Scientist: The target is a type II toxin-antitoxin system RelE/ParE family toxin from Furfurilactobacillus rossiae: MTFSVEITDVVHAQLDEIYVQVSSNFGKAIAKKSIDKIIEQIMNLSVFPRMGHNGRKAGLNIPSNYYLLFLKRNTLVYQIIDDEKIILIEEIYDAHQEIATAIQNKIGIQRIQQKPEL

The starting nanobody, numbered sequentially along its chain, is: QVQLQESGGGLVQAGGSLRLSCAAAGRISGAEAMGWFRQAPGKEREFVGTMFRRPSSTYYADSVKGRFIISRDNAKNTVYLQMNSLKPEDTAVYYCAALTSLTRDASNVDYWGQGTQVTVSS

Co-folded model of the target and the binder:
Amino acid sequence: MTFSVEITDVVHAQLDEIYVQVSSNFGKAIAKKSIDKIIEQIMNLSVFPRMGHNGRKAGLNIPSNYYLLFLKRNTLVYQIIDDEKIILIEEIYDAHQEIATAIQNKIGIQRIQQKPEL
Amino acid sequence: QVQLQESGGGLVQAGGSLRLSCAAAGRISGAEAMGWFRQAPGKEREFVGTMFRRPSSTYYADSVKGRFIISRDNAKNTVYLQMNSLKPEDTAVYYCAALTSLTRDASNVDYWGQGTQVTVSS
Repeated sequence: MTFSVEITDVVHAQLDEIYVQVSSNFGKAIAKKSIDKIIEQIMNLSVFPRMGHNGRKAGLNIPSNYYLLFLKRNTLVYQIIDDEKIILIEEIYDAHQEIATAIQNKIGIQRIQQKPEL
Repeated sequence: QVQLQESGGGLVQAGGSLRLSCAAAGRISGAEAMGWFRQAPGKEREFVGTMFRRPSSTYYADSVKGRFIISRDNAKNTVYLQMNSLKPEDTAVYYCAALTSLTRDASNVDYWGQGTQVTVSS
């Protein structure tokens, strides 16, 4: 049984930003390939939901169903909702960012304050 | 009600090309992607490829990667499947699909077209 993948408005904006940056630096053809590669990895999560690393086991202070997928230039943060068979893509960070700090500032605040479920 | 109508199918010799069109009638609310599946005789409907809404991005099954190209005309609300270097194995009914979440699984598709036959002869 495979998962379906949901993408937040935040992630849509982050993908747009990646496209613009790569297009400006390397041209539209390379930017399209970069986005296609990210989407390909996101689609692979539907078959292999746990191919990323568990965030809590990696020492991050986040809920236990959060995972990190390390890509060449980015880190994808997602949660596995086993009951619904859903992968929810939460954030895409630059690979050089301080991941622990970025997660606490964005994901912790949004999930704790607004989400009525896990 | 959303209606998806495929066109452009037909008979073509191996190595040839065809371009399928999928016109959406009405508004597809909540769709994250539009794409293509296909069903060969005696087989289950299988994923061919999809075009992500924003930013525009394409993702293909391994069996068609490099030969098939999905494109979109936003003004006409139409998605295309350009099929190049066709093989007899590509013979199938091709279905347009609209998706509110990303999936390779036909059971998770929200809206189907009626299908168009593509036959590739030796």

Colleague: All the structures and outcomes here are computed predictions, with no experiment to confirm them.

Scientist: What does S57R do in the binder's CDR2?

Colleague: It is predicted to impair binding. The binder's Ser57 hydrogen-bonds to Asp36 on a target helix, and with arginine the complex cannot be placed reliably. A positive charge might seem to suit an aspartate, but the long side chain probably lacks room.

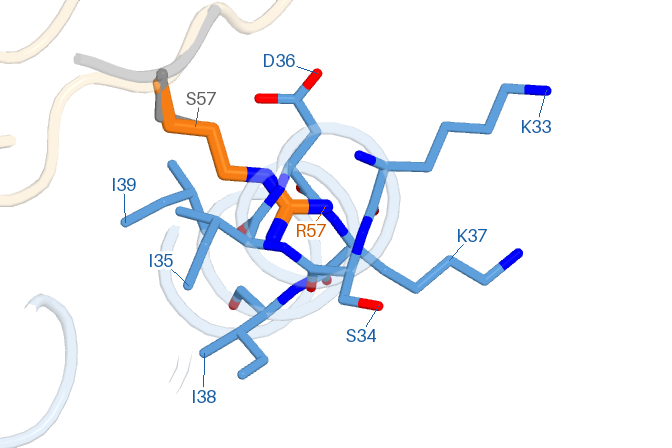
S57R laid onto the earlier pose near target Ile35, Asp36 and Ile39, with the old side chain gray, the new one orange and target residues blue. In every panel, a dashed line is a polar contact in that particular model; the text counts only contacts that most of the models share.

Scientist: And S57R+Y59T+L102T?

Colleague: That is predicted to bind worse, with an uncertain pose. In the baseline, the binder's Tyr59 lies against target Glu40 and Met43, while its Leu102, in CDR3, meets Ile7 and Met43. Threonines offer less surface, but S57R alone already does harm, so their share is unknown.

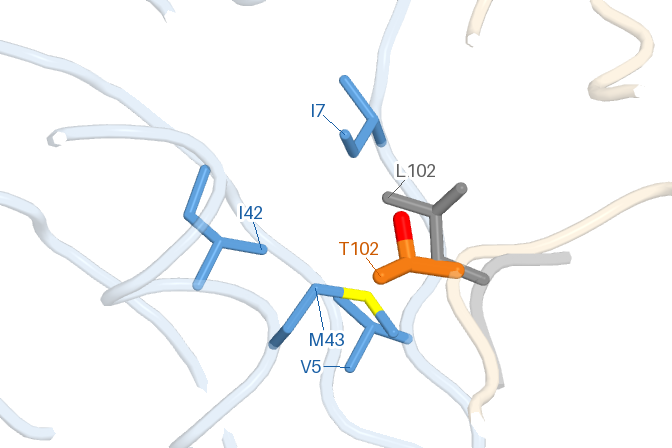
L102T laid onto the earlier pose beside target Val5, Ile7 and Met43.

Scientist: How about S57N+L102R?

Colleague: It is inferior by the score, and the binding geometry is unresolved. Asparagine may not reproduce serine's bond to target Asp36, and arginine brings charge to the nonpolar spot by target Ile7 and Met43. Either could be responsible.

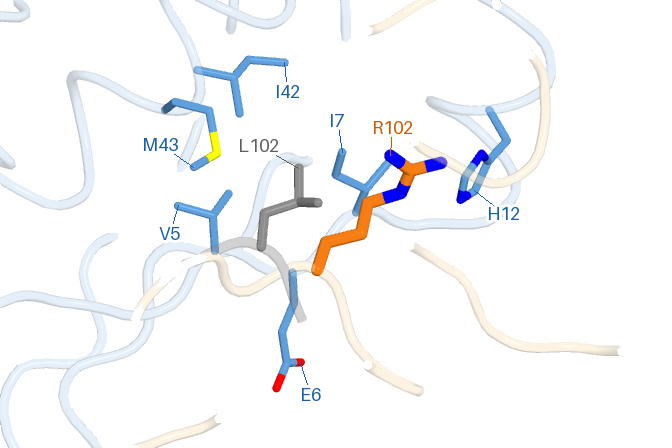
L102R laid onto the earlier pose near target Val5, Ile7 and Met43.

Scientist: What happens with P55F+S101R+A106S?

Colleague: This candidate is predicted to improve binding greatly and becomes the baseline. In CDR2, Pro55 touched target Leu15 and Ile35; the larger Phe55 ring also reaches Asp16 and Tyr19. In CDR3, Ser101 only grazed the target strand from Ser4 to Glu6, whereas Arg101 lies along it, reaches Ile86 and forms a salt bridge with Glu6. The binder's position 106 makes no lasting contact either way. Elsewhere, hydrogen bonds are both lost and gained. The ring and the salt bridge are plausible causes, though neither is isolated.

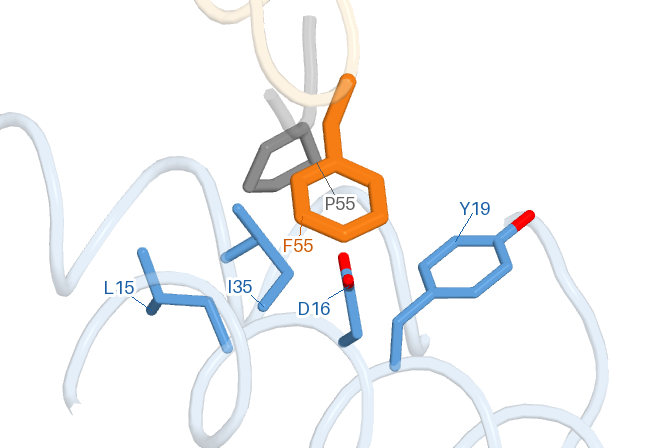
P55F beside target Leu15, Asp16, Tyr19 and Ile35, with the old binder laid onto the new pose.

Scientist: What about F52L+R101Y+N108Y?

Colleague: It is a much poorer predicted binder, with no dependable pose. Tyrosine cannot keep Arg101's salt bridge to target Glu6. The candidate also removes the binder's Phe52 ring from target Ile39 and adds bulk where its Asn108 bonds to the backbone of target Thr2. Any of these may contribute.

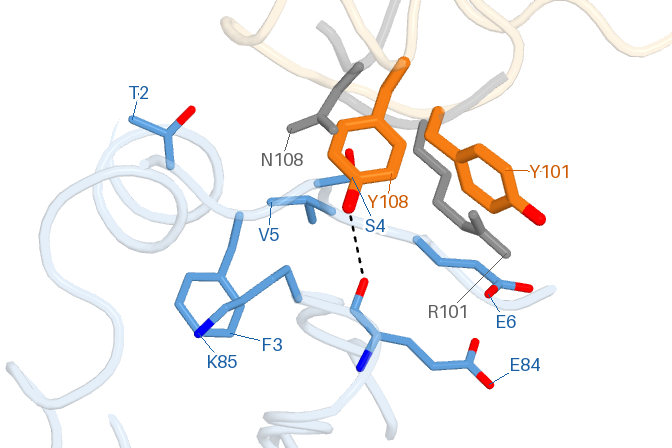
R101Y and N108Y near target Thr2, Ser4 and Glu6.

Scientist: And E32F, in CDR1?

Colleague: That substitution is predicted to be very harmful. The binder's Glu32 hydrogen-bonds to target His12, which phenylalanine's side chain cannot do, and the pose becomes unreliable. This suggests the site needs a polar partner for the histidine.

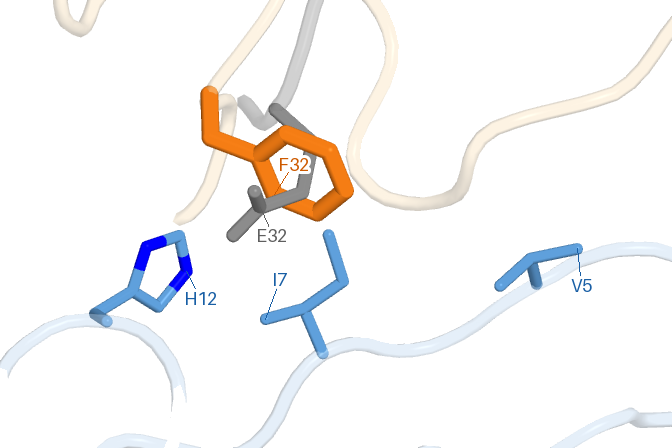
E32F beside target Val5, Ile7 and His12.

Scientist: How does R53L+F55N fare?

Colleague: It is predicted to bind worse. The binder's position 53 has no stable contact before or after. Its Asn55, however, merely brushes target Ile35, giving up the ring's contacts with Leu15, Asp16 and Tyr19. A small polar residue probably covers this largely hydrophobic patch poorly.

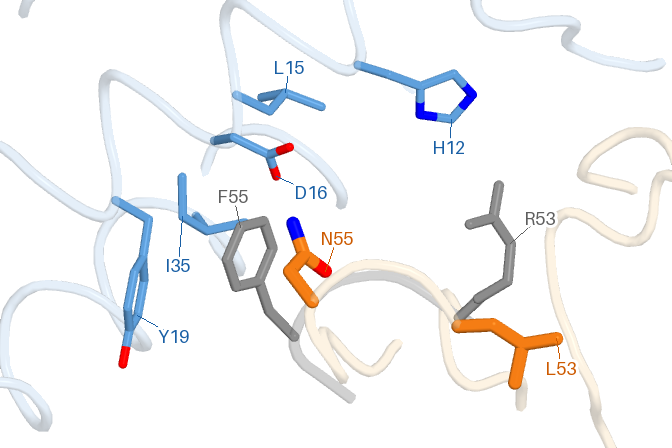
F55N and R53L with target His12, Leu15, Asp16, Tyr19 and Ile35.

Scientist: What does S56Q change?

Colleague: It is predicted to be harmless, with no gain either. At this CDR2 position, serine and glutamine both only skim target Lys32, so the side chain seems to matter little.

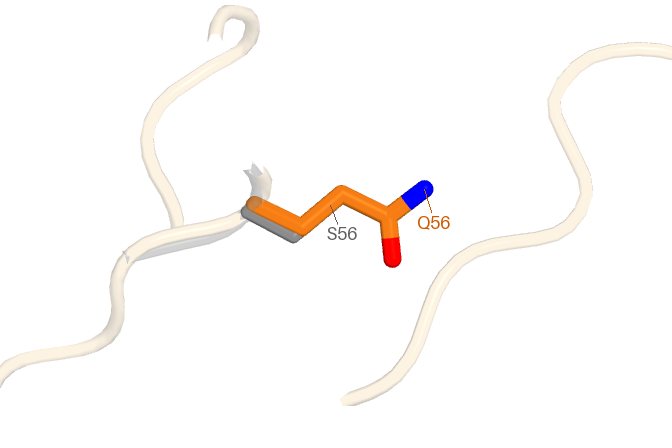
S56Q, with no target residue close enough to be drawn.

Scientist: And S57M+D105V?

Colleague: The pair is far inferior by the score, and its placement is uncertain. The binder's Ser57 sits against target Asp36 and Ile39, bonding to the former, while its Asp105 in CDR3 bonds to the backbone of target Thr2. Hydrophobic replacements would likely forfeit both bonds.

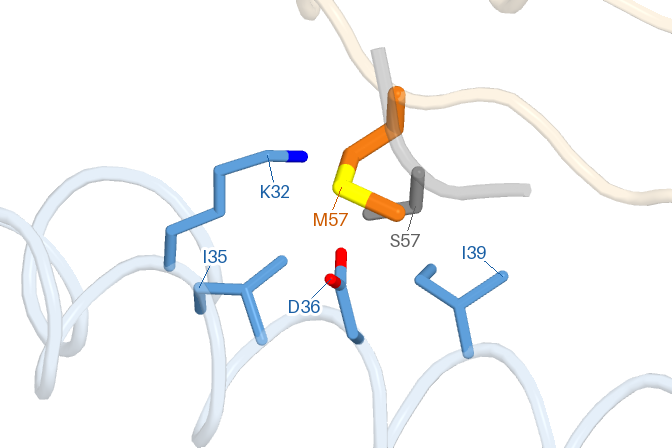
S57M near target Lys32, Ile35, Asp36 and Ile39.

Scientist: What about R104I, in CDR3?

Colleague: It is predicted to improve binding and is carried into the baseline. Arg104 rested on target Met43 and Val47; Ile104 keeps Val47 and meets Thr2 instead of Met43. The arginine had no salt bridge here, so a compact hydrophobic residue plausibly suits this surface better.

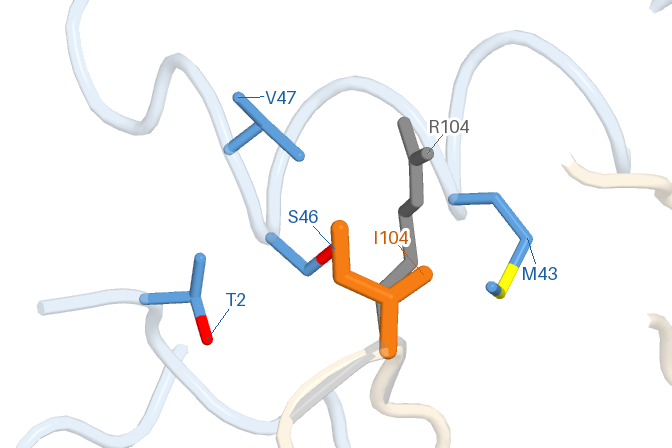
R104I among target Thr2, Met43, Ser46 and Val47.

Scientist: What comes of G30S+R53L?

Colleague: This is a better predicted binder, and both substitutions join the baseline. The binder's position 30, in CDR1, has no steady contact in either form, and Leu53 drops Arg53's faint touch on target His12. The binder's Thr50 now meets target Met43, but the contacts do not really explain the gain. It does make F55N the likelier culprit in the earlier pairing with R53L.

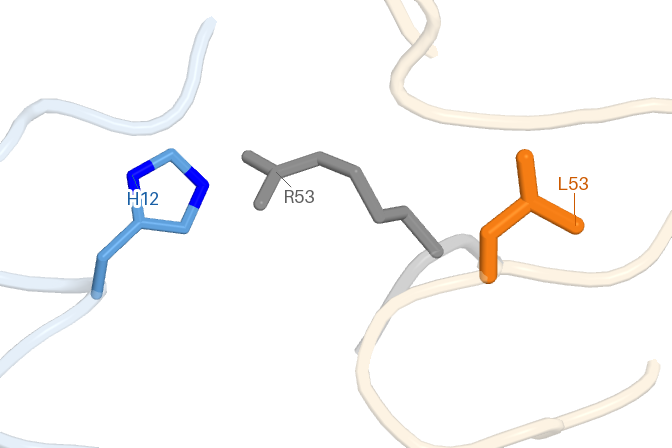
R53L near target His12.

Scientist: And E32Y+S57Q+L102I?

Colleague: It is predicted to bind much worse, and no pose is trustworthy. It alters the binder's partners for target His12 and Asp36, as well as Leu102, which touches target Met43 and pairs backbone to backbone with Val5. Isoleucine could in principle keep that pairing, though its branching might disturb it. The effects cannot be separated.

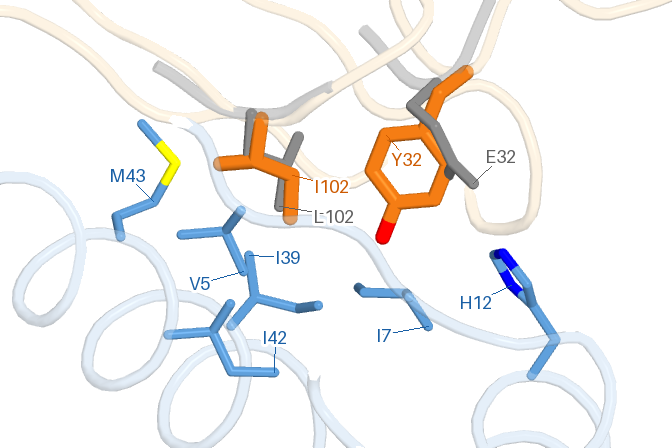
L102I and E32Y near target Val5, His12 and Met43.

Scientist: How about S56Q+N108A?

Colleague: The pair is about level with the baseline by the score. The binder's Gln56 lacks Ser56's backbone hydrogen bond to target Lys32, and its Ala108 has less contact with target Ser4 than asparagine did. Meanwhile its Thr103 gains a bond to the backbone of target Phe3. The lost contacts appear dispensable or compensated, and the baseline stays.

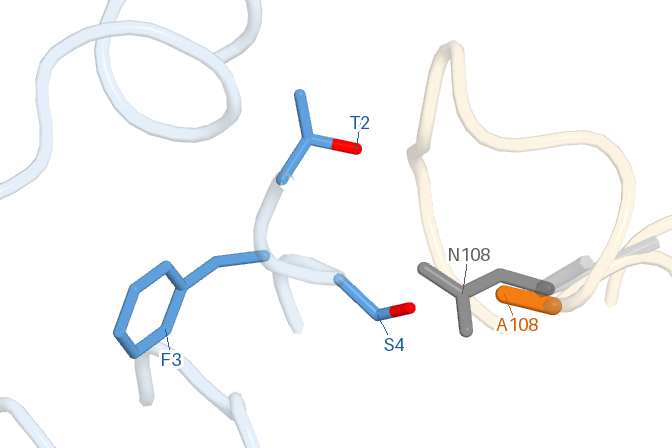
N108A beside target Thr2, Phe3 and Ser4.

Scientist: What does F52Y+D105T do?

Colleague: It is predicted to impair binding. The binder's Tyr52 keeps phenylalanine's contacts with target Ile7 and Ile39 and adds a hydrogen bond to His12. Its Thr105 still touches target Thr2 but loses aspartate's hydrogen bond. Binder Thr50 also leaves target Met43, and Arg101 leaves Val5. The losses seem to outweigh the new bond.

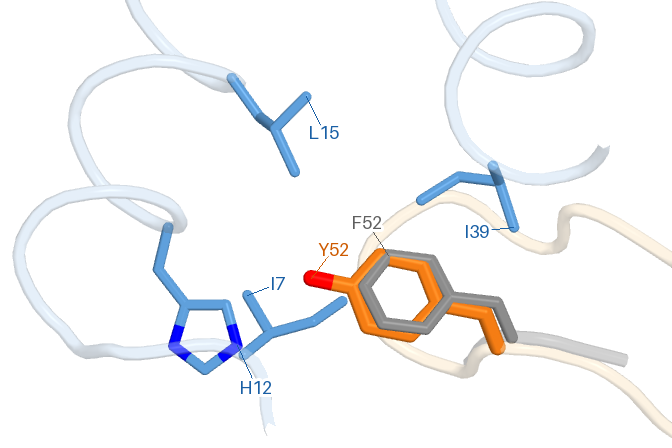
F52Y among target Ile7, His12, Leu15 and Ile39.

Scientist: And S57W+D105M+N108S?

Colleague: This candidate is far inferior by the score, without a credible pose. Tryptophan is probably too bulky for Ser57's place against target Asp36 and Ile39, and methionine is a poor stand-in for Asp105's bond to target Thr2. Shortening the binder's Asn108 may matter less, since alanine was tolerated there.

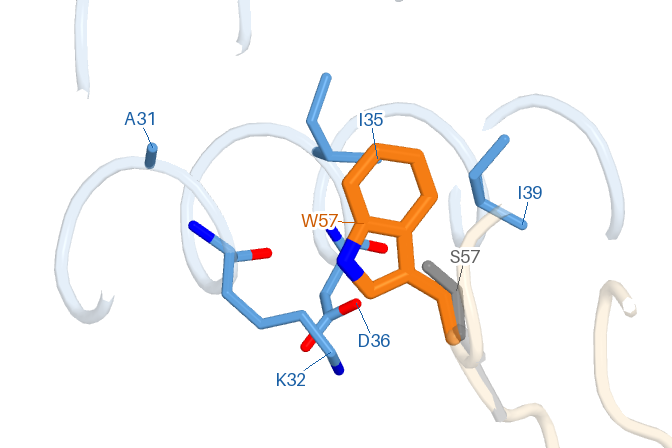
S57W laid onto the earlier pose near target Lys32, Asp36 and Ile39.

Scientist: What about F52Y+T103S+I104V?

Colleague: Predicted binding is essentially unchanged, so the baseline stands. The binder's Tyr52 again bonds to target His12, its Ser103 touches target Ser4 as threonine did, and its Val104 trades firm contact with target Val47 for light touches there and nearby. Tyrosine looks tolerable, which points toward D105T in the earlier pair, although effects could cancel here.

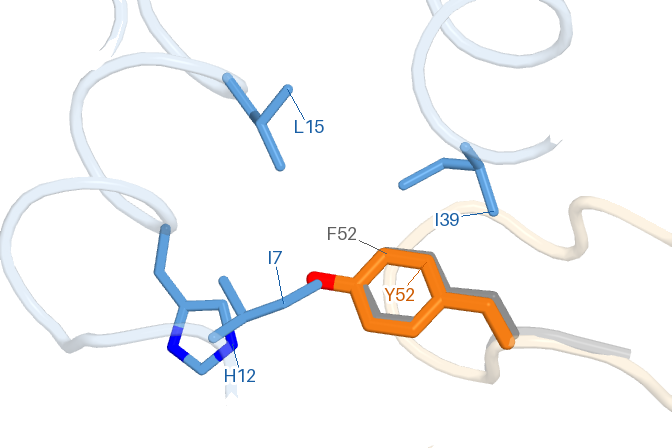
F52Y with target Ile7, His12, Leu15 and Ile39.

Scientist: How does R54T+L102K fare?

Colleague: It is predicted to be very harmful, leaving the pose in doubt. The binder's Arg54, in CDR2, lies against target His12 and forms a salt bridge with Asp16, which threonine cannot replace. Lysine also puts a charge where Leu102 meets target Met43. Both changes plausibly cost something.

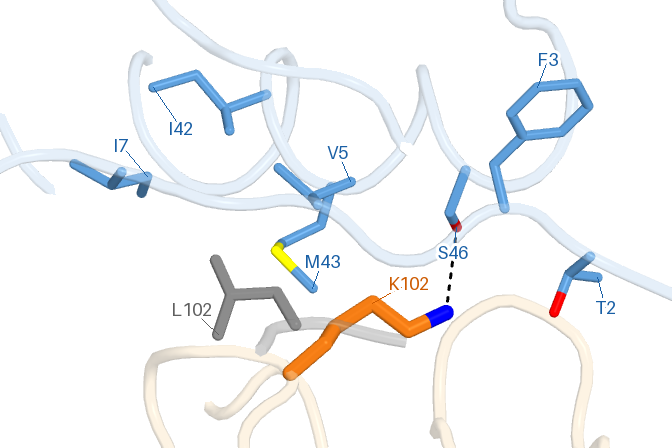
L102K near target Val5, Ile7 and Met43.

Scientist: And R101H+D105L?

Colleague: That is a much poorer predicted binder. Shorter and mostly uncharged, His101 only grazes target Val5 and Glu6, losing the salt bridge and the contacts with Ser4 and Ile86. Leu105 touches target Thr2 without a hydrogen bond, and the binder's Ile104 leaves target Val47. New bonds from its Thr103 and Asn108 to target Ser4 apparently cannot make up for the loosened CDR3.

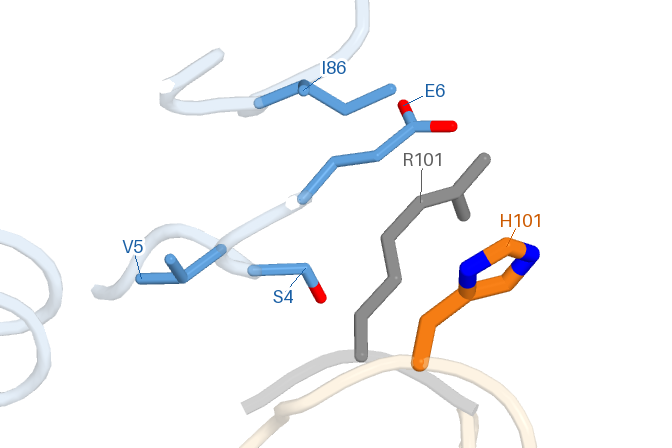
R101H beside target Ser4, Val5, Glu6 and Ile86.

Scientist: What happens with E32V+F55H+S57T?

Colleague: It is predicted to bind far worse. The binder's Val32 loses the bond to target His12. Its His55 keeps target Leu15 and Ile35 and bonds to Asp16, but no longer reaches Tyr19. Its Thr57 stays against target Asp36 and Ile39, yet lacks serine's hydrogen bond despite having a hydroxyl. The blame cannot be divided, but even similar side chains evidently can miss a contact.

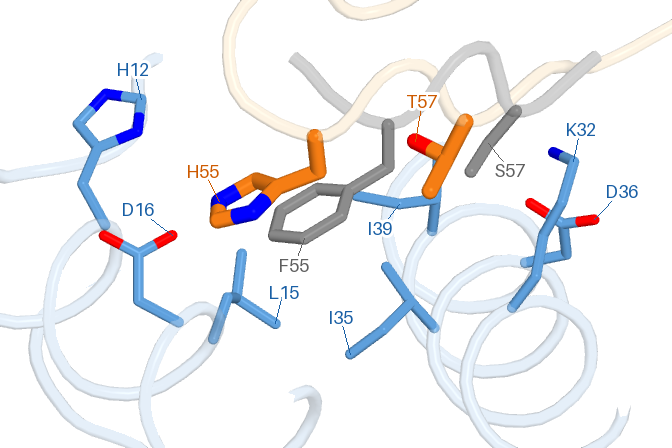
F55H and S57T near target Leu15, Asp16, Ile35, Asp36 and Ile39.

Scientist: Which design comes out best overall?

Colleague: The one carrying G30S+R53L+P55F+S101R+R104I+A106S. It has a confidently modelled interface and is predicted to bind far better than the starting nanobody.

Its sequence is: QVQLQESGGGLVQAGGSLRLSCAAAGRISSAEAMGWFRQAPGKEREFVGTMFLRFSSTYYADSVKGRFIISRDNAKNTVYLQMNSLKPEDTAVYYCAALTRLTIDSSNVDYWGQGTQVTVSS

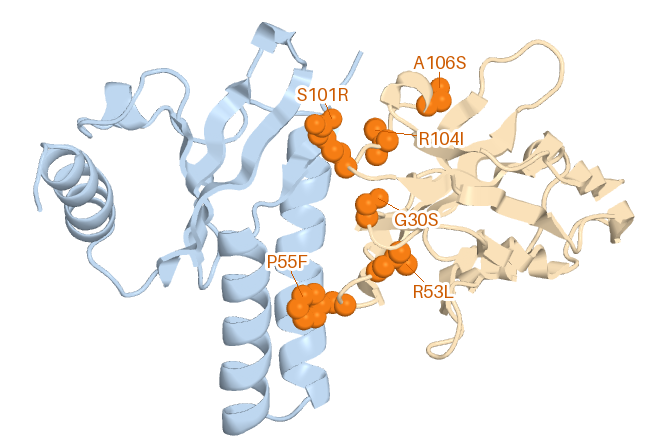
The whole final complex, with the target pale blue, the binder pale orange and side chains that differ from the start as orange spheres.

Scientist: So what does this target want from a binder?

Colleague: The predictions favor hydrophobic cover on its helices, flanked by well-matched polar contacts. That means an aromatic ring at binder position 55 over target Leu15, Tyr19 and Ile35, another at 52 against Ile7 and Ile39, and a compact hydrophobic residue at 104 on Val47. The binder's Tyr59 and Leu102 cover target Met43, with Leu102 also pairing with the strand backbone at Val5.

Among polar contacts, they favor binder Arg101 with target Glu6, Arg54 with Asp16, Glu32 with His12, a small Ser57 with Asp36, and Asp105 with Thr2. Binder positions 56, 103 and 108 appear to tolerate modest changes.

They argue against enlarging the binder's Ser57, putting a charge at 102, making 55 small and polar, or trading the salt bridges and key hydrogen bonds for hydrophobic bulk. The evidence is most direct for positions 32, 57 and 104, where substitutions appear alone; the other main preferences are inferred from combinations.